# Substitutions in a nanobody directed at DsbG

The target is the thiol:disulfide interchange protein DsbG from Acidithiobacillus.

Target sequence: MDPNCIWCHRFYEKAMPLVRSGKLHLRVALVGYLKPTSAAKAAAILAAENPAQALAFDESHFNVITEEGGIRPDYQAPLAIRRAVSDNTQLLAETGEEATPTLLYYTKAKRWHLQHGLGLLGLHNILATIA

Starting nanobody, numbered sequentially along the chain: EVQLVESGGGVVQPGGSLRLSCAASGFTISDYVMYWYRQAAGIERELIAYIFDESFTRYVDSVKGRFTISRDNSENTMYLQMNSLRAEDTGLYYCARNSAPIYEIDLGPGDNLHWGQGTLVTVSS

The predicted pose of the binder on its target:
Amino acid sequence: MDPNCIWCHRFYEKAMPLVRSGKLHLRVALVGYLKPTSAAKAAAILAAENPAQALAFDESHFNVITEEGGIRPDYQAPLAIRRAVSDNTQLLAETGEEATPTLLYYTKAKRWHLQHGLGLLGLHNILATIA
Amino acid sequence: EVQLVESGGGVVQPGGSLRLSCAASGFTISDYVMYWYRQAAGIERELIAYIFDESFTRYVDSVKGRFTISRDNSENTMYLQMNSLRAEDTGLYYCARNSAPIYEIDLGPGDNLHWGQGTLVTVSS
Repeated sequence: MDPNCIWCHRFYEKAMPLVRSGKLHLRVALVGYLKPTSAAKAAAILAAENPAQALAFDESHFNVITEEGGIRPDYQAPLAIRRAVSDNTQLLAETGEEATPTLLYYTKAKRWHLQHGLGLLGLHNILATIA
Repeated sequence: EVQLVESGGGVVQPGGSLRLSCAASGFTISDYVMYWYRQAAGIERELIAYIFDESFTRYVDSVKGRFTISRDNSENTMYLQMNSLRAEDTGLYYCARNSAPIYEIDLGPGDNLHWGQGTLVTVSS
């Protein structure tokens, strides 16, 4: 996910009720490529005392008009964290398309599936095939 | 299997020093935020320090300037150097690992720290 991605924000809003109810377990790798502030916002989230709450803050204060996450960028985050954001961003690029959200899930057919964006049916289709 | 084993606890006089160790196995400590917690009798566990890397450490006010968190990545071991010990520092000391590595967020339910078994520190005259 990129902190400034409106499609990541919309996915988060749809997914989190399922996560809270225990129907979905979500693990998030943050990238920072969409906007100049993306990497520093991703670093602020990962470096927070509670990264899950920091992500929730970014998404709950997301500006859908400007397409910007609500967390303040942290340009002085630990080097290890800034490197982790850069490595995640490079890994996304290596998948052949820099799309956010990009989803990786294990299917009922016992195969890993990589999905750039949500596709035509979005989250519904993913939930039907996820193991 | 993820395992955390604390050692170095003991009995020490007020003003004394101890060095705690947390030996990690089943994961690489440099990939995770690592924590020290302590628990006095009848009280909930409290966070006292954490480390992202050698240049980024944090402490609660009650231990600032007295305690130093560090790690040795080649030994996969975290340390807590405790100086100027006080009777109020008495308790069971735990190391803990974050549920996710520093490059991801686990949105699973609840508090998902991995805990060691603890080492007892007693500060008494």

Every structure here is modeled, and every binding outcome is a prediction drawn from such a model rather than a measurement.

## 1. Gly108 to His

The first candidate changes Gly108 to His in the binder's CDR3, where glycine only grazes target His25 and Leu26. It scores level with the starting design, which remains the incumbent. The histidine rests against His25, as binder Asp106 now does, but these contacts apparently add little.

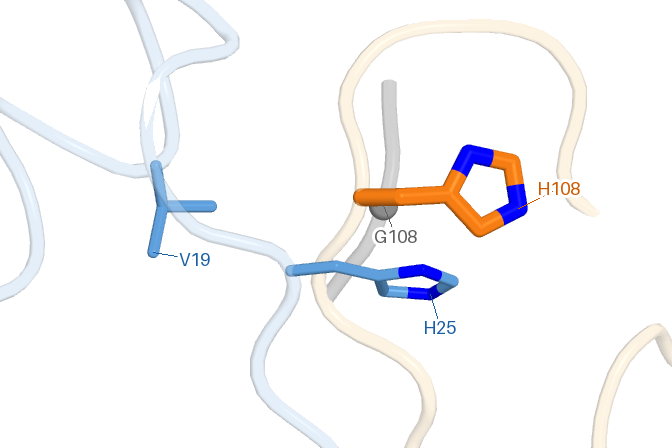
Gly108 to His, with the old residue in gray, the new one in orange, and target Val19 and His25 in blue. These views use one predicted model apiece and draw its polar contacts as dashes; the text follows the consensus of the predictions, so the two can differ.

## 2. Tyr103 to Gly

Tyr103 to Gly removes a CDR3 ring that lies against target Ala84, at a position whose backbone hydrogen-bonds to target Asn88. The result is a predicted gain, and Gly103 is carried forward. It keeps the Asn88 bond and adds a main-chain hydrogen bond with target Leu30. Binder Ser99 also gains a backbone bond to target Arg27, and binder Glu104 meets target Ala29. Glycine's flexibility probably lets the loop settle closer to the target strand.

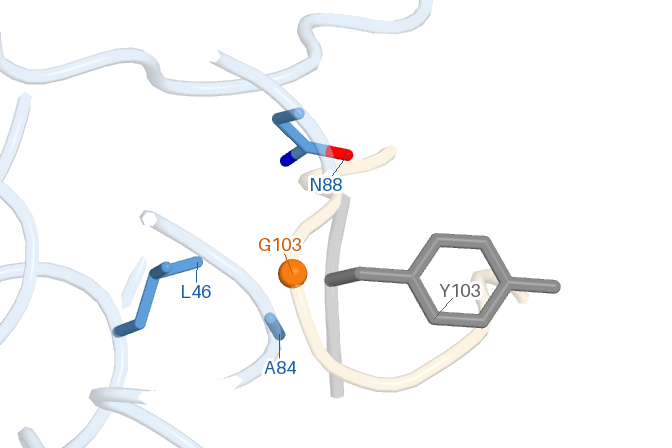
Tyr103 to Gly beside target Leu46, Ala84 and Asn88.

## 3. Phe56 to Tyr

In CDR2, Phe56 to Tyr adds a hydroxyl to a ring resting on target Pro78. The prediction is essentially unchanged, and the incumbent stays. Tyrosine makes the same contact, suggesting that the hydroxyl contributes little.

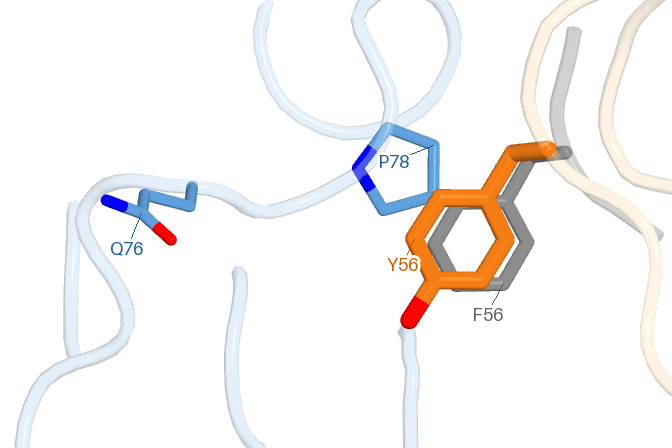
Phe56 to Tyr near target Gln76 and Pro78.

## 4. Positions 50, 52, 100 and 103

This candidate combines Tyr50 to Lys, Phe52 to Trp, Ala100 to Asn and Gly103 to Tyr. In the incumbent, Tyr50 brushes target Ala47 and Glu49, while Phe52 sits against target Ala47, Pro78 and Ile81. Ala100 touches target Arg27, and Gly103 bonds to target Leu30 and Asn88.

The combination scores below the incumbent and is dropped. Lys50 forms a salt bridge with Glu49, but Trp52 retains only Ile81, Asn100 has no lasting contact, and Tyr103 loses the Leu30 bond. The binder's Ser99 bond and Glu104 packing also disappear. The return of Tyr103 plausibly contributes, given candidate 2, although its share is not isolated here.

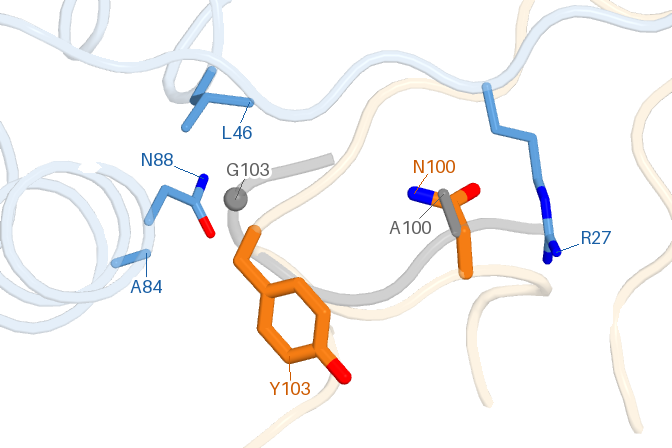
Gly103 to Tyr and Ala100 to Asn, with target Arg27, Leu46, Ala84 and Asn88.

## 5. Positions 53, 99, 100 and 107

The substitutions are Asp53 to Trp, Ser99 to Tyr, Ala100 to Asp and Leu107 to Phe. Asp53 skims target Pro78 and Ala80, and Ser99 and Ala100 engage target Arg27. Leu107 pairs its backbone with target Leu26 and nestles among target Leu26, Val28, Ala52 and Leu55.

A large predicted loss follows, and the incumbent stands. The model cannot place this binder reliably, so its contacts are unknown. Every substitution adds bulk, making crowding plausible, but none can be singled out.

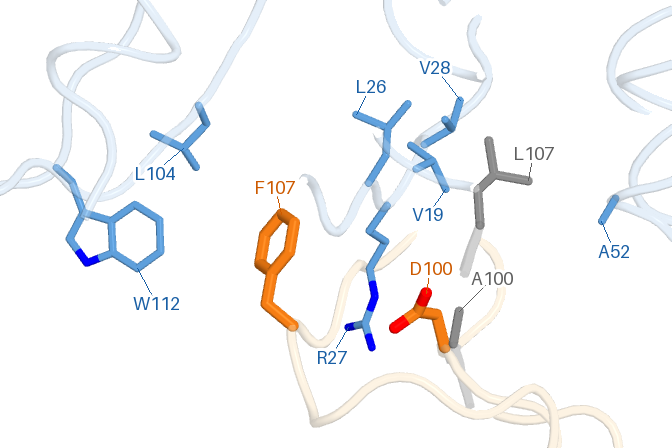
Leu107 to Phe and Ala100 to Asp, laid onto the incumbent's pose near target Val19, Leu26, Arg27, Val28 and Ala52.

## 6. Ile102 to Trp

Ile102 to Trp replaces a CDR3 side chain lying on target Ala80 and Ile81. The candidate scores far below the incumbent and is set aside. No dependable binding arrangement emerges, possibly because the indole is too large for the space against this helix.

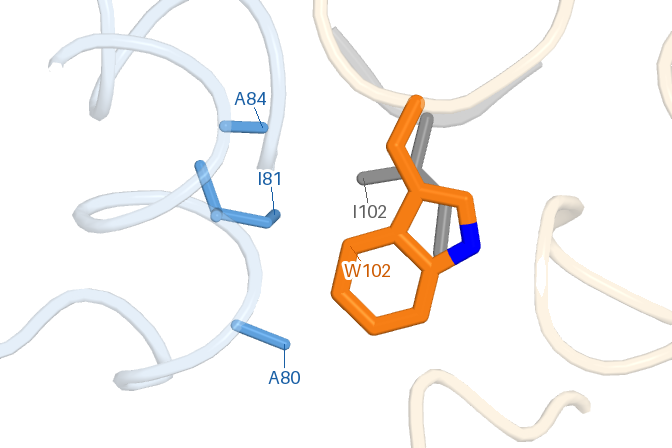
Ile102 to Trp facing target Ala80, Ile81 and Ala84.

## 7. Phe52 to Asp

Phe52 to Asp exchanges the CDR2 ring that contacts target Ala47, Pro78 and Ile81 for a short acidic group. The predicted loss is large, so Phe52 stays. The binder's placement becomes uncertain. Aspartate probably both uncovers the nonpolar patch and brings a charge that is costly to bury there.

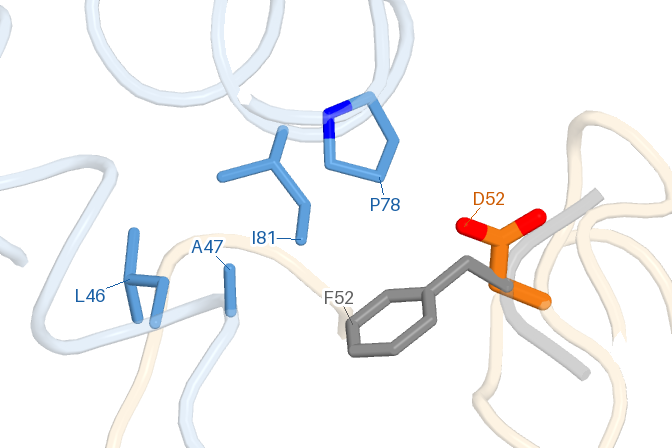
Phe52 to Asp among target Leu46, Ala47, Pro78 and Ile81.

## 8. Gly103 to Leu

Gly103 to Leu adds a side chain where the binder's backbone bonds to target Leu30 and Asn88. It scores far below the incumbent, which is retained, and yields no trustworthy complex. Leucine may obstruct the loop's close approach. Size alone cannot explain this, since the larger tyrosine still permits a modeled interface, so shape may also matter.

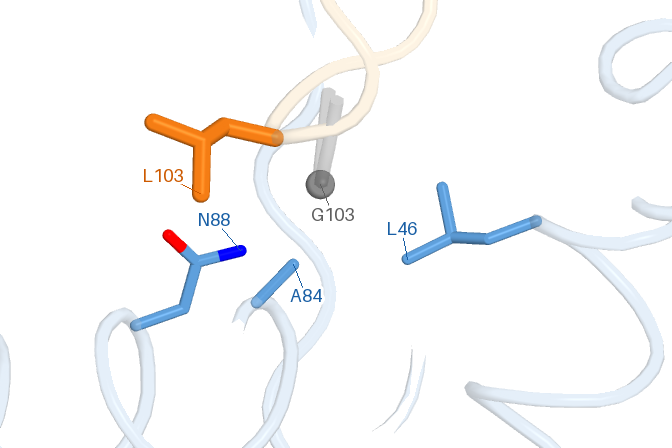
Gly103 to Leu beside target Leu46, Ala84 and Asn88.

## 9. Positions 104, 105 and 109

Glu104 to Leu, Ile105 to Val and Pro109 to Ile are made together in CDR3. Glu104 lies against target Arg27 and Ala29, forming a salt bridge with the arginine. Ile105 pairs its backbone with target Val28 and reaches a nonpolar patch including target Leu46, Pro51, Ala52 and Leu55. Pro109 has no persistent contact.

The candidate roughly ties with the incumbent and is not adopted. Leu104 keeps the packing without the charge, Val105 keeps Val28, Pro51 and Ala52, and Ile109 reaches target Arg20. Binder Gly103 loses its bond to target Leu30, and binder Asp106 leaves target His25. Either the lost contacts matter little or the new packing offsets them.

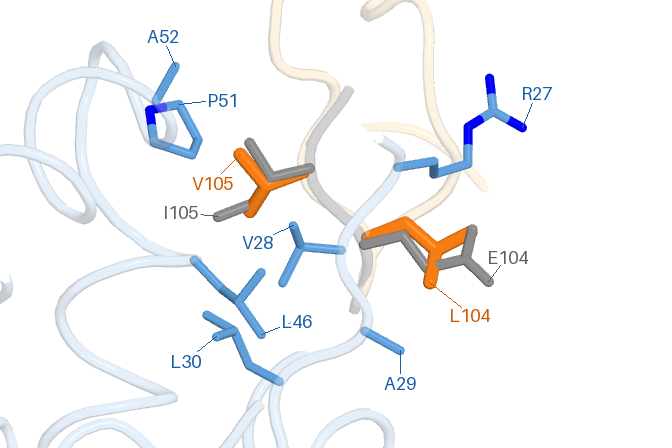
Ile105 to Val and Glu104 to Leu, with target Arg27 through Leu30, Leu46, Pro51 and Ala52.

## 10. Positions 104, 107 and 109

Here the substitutions are Glu104 to Pro, Leu107 to Ile and Pro109 to Ala. Glu104 pairs with target Arg27, Leu107 sits among target Leu26, Val28, Ala52 and Leu55, and Pro109 is largely free of the target.

The outcome is a large predicted loss, and none is kept. Without a credible placement, contacts cannot explain it. Proline's rigidity or isoleucine's branching near the backbone could disturb pairing with the target strand, but neither is tested alone.

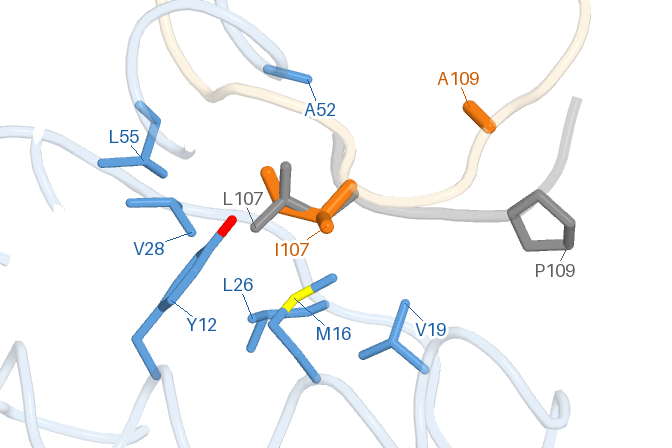
Leu107 to Ile and Pro109 to Ala near target Tyr12, Met16, Val19, Leu26, Val28, Ala52 and Leu55.

## 11. Tyr50 to Arg

Tyr50 to Arg alters a CDR2 residue in only glancing contact with target Ala47 and Glu49. This candidate scores above the incumbent and replaces it. Arg50 hydrogen-bonds to the backbone of target Ala47 and Ala48 and lies along Glu49. Its long reach and hydrogen-bond donors probably suit these carbonyls, with the nearby acid favoring a positive charge.

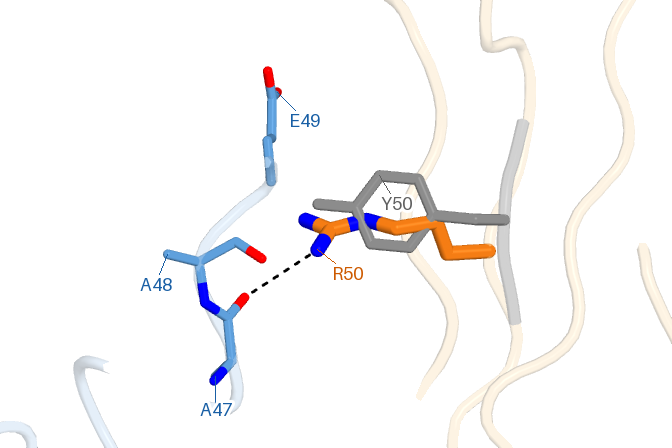
Tyr50 to Arg alongside target Ala47, Ala48 and Glu49.

## 12. Positions 50, 56 and 108

This candidate carries Arg50 to Tyr, Phe56 to Ser and Gly108 to Val. Beforehand, Arg50 bonds to target Ala47 and Ala48, Phe56 covers target Ala77 and Pro78, and Gly108 grazes target His25 and Leu26.

Together they give a predicted gain, and all are carried forward. Tyr50 makes only light contact, Ser56 keeps Pro78, and Val108 just reaches target Val19. Binder Ala100 leaves target Arg27, and binder Asp106 loses its hydrogen bond to His25. These thinner contacts do not explain the gain.

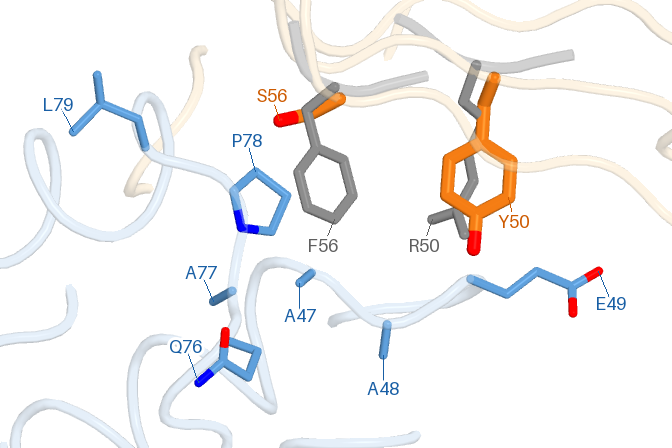
Arg50 to Tyr and Phe56 to Ser, with target Ala47 through Glu49 and Gln76 through Leu79.

## 13. Ile105 to Arg

Ile105 to Arg changes the CDR3 residue that pairs with target Val28 and contacts target Leu46, Pro51, Ala52 and Leu55. It scores below the incumbent and is not retained. Arginine keeps Val28, Leu46 and Pro51 and adds a hydrogen bond to the Leu46 backbone, but gives up Ala52 and Leu55. The added bond probably fails to repay the cost of a charge in this nonpolar patch.

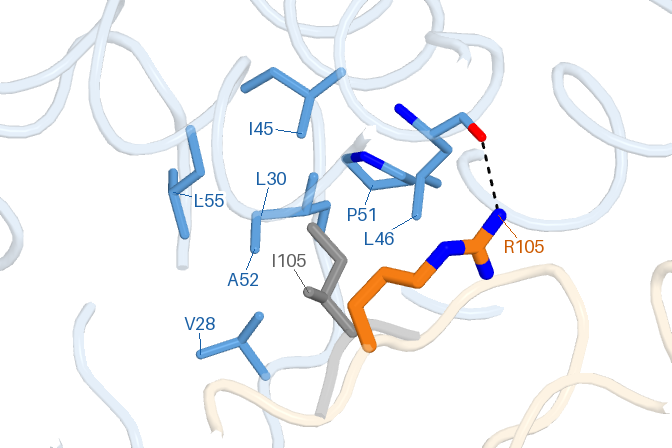
Ile105 to Arg among target Val28, Leu46, Pro51, Ala52 and Leu55.

## 14. Phe52 to Leu

Phe52 to Leu puts a smaller nonpolar group in place of the ring spanning target Ala47, Pro78 and Ile81. A predicted loss results, leaving the incumbent in place. Leucine reaches only Ile81, and binder Leu47 loses contact with target Glu49. Hydrophobicity alone seems insufficient, and phenylalanine's shape appears to fit the patch better.

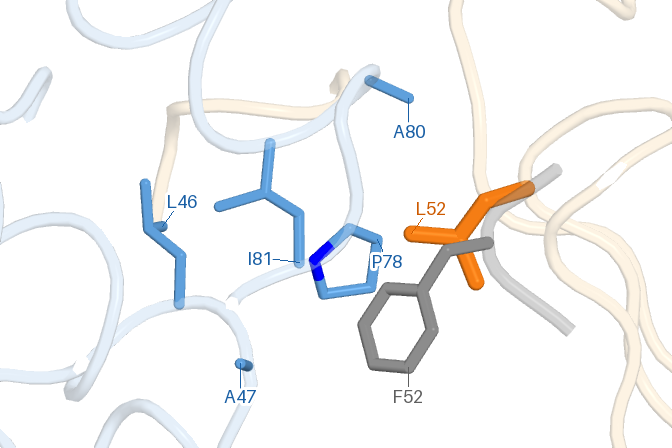
Phe52 to Leu near target Leu46, Ala47, Pro78, Ala80 and Ile81.

## 15. Positions 50, 104, 105 and 108

The candidate joins Tyr50 to Asn, Glu104 to Gly, Ile105 to Val and Val108 to Gln. Tyr50 skims target Ala47 through Glu49, and Val108 brushes target Val19. Glu104 holds the salt bridge with target Arg27, while Ile105 contacts target Val28, Leu46, Pro51, Ala52 and Leu55.

It scores above the incumbent and takes its place. Asn50 has no stable contact, and Gly104 only grazes Val28 and Leu46. Val105 keeps the Val28 bond along with Pro51 and Ala52, and Gln108 rests on target His25. Binder Ala100 regains Arg27, and binder Leu107 now reaches target Tyr12. A more flexible loop may seat Leu107 better, but no single substitution can be credited.

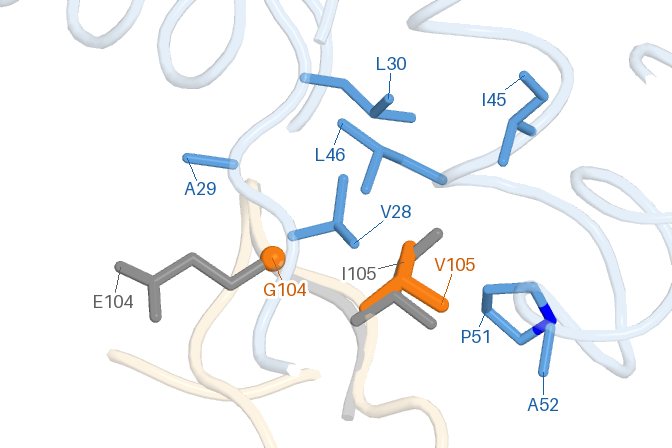
Ile105 to Val and Glu104 to Gly, with target Val28 through Leu30, Leu46, Pro51 and Ala52.

## What the predictions favor

Candidate 15 is the best design overall and scores far above the start, with a confidently modeled interface. It differs from the start by Asn50, Ser56, Gly103, Gly104, Val105 and Gln108.

Final sequence: EVQLVESGGGVVQPGGSLRLSCAASGFTISDYVMYWYRQAAGIERELIANIFDESSTRYVDSVKGRFTISRDNSENTMYLQMNSLRAEDTGLYYCARNSAPIGGVDLQPGDNLHWGQGTLVTVSS

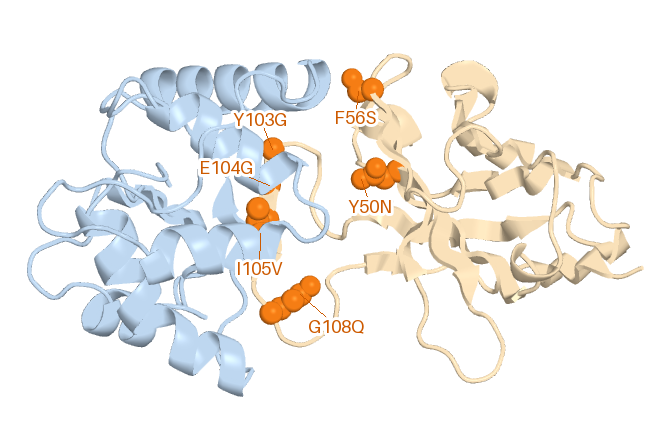
The final complex, with the target in pale blue, the binder in pale orange, and side chains that differ from the start as orange spheres.

The predictions favor a CDR3 that runs along the target strand, with binder positions 103, 105 and 107 making main-chain hydrogen bonds to target Leu30, Val28 and Leu26, respectively. Glycine is preferred at 103, and isoleucine or valine suits 105. Leu107 occupies a nonpolar patch in every well-placed design, although it is never varied alone. The Glu104 salt bridge appears dispensable, and in the final model binder Asp106 pairs with target Arg27 instead.

Around target Ile81, the models favor phenylalanine at binder position 52 and isoleucine over tryptophan at 102. Binder positions 50, 56 and 108 are more permissive: arginine at 50 gives a predicted gain on its own, yet higher-scoring combinations do without it. The choices to avoid, by these predictions, are aspartate or leucine at 52, tryptophan at 102, leucine or tyrosine at 103, and arginine at 105.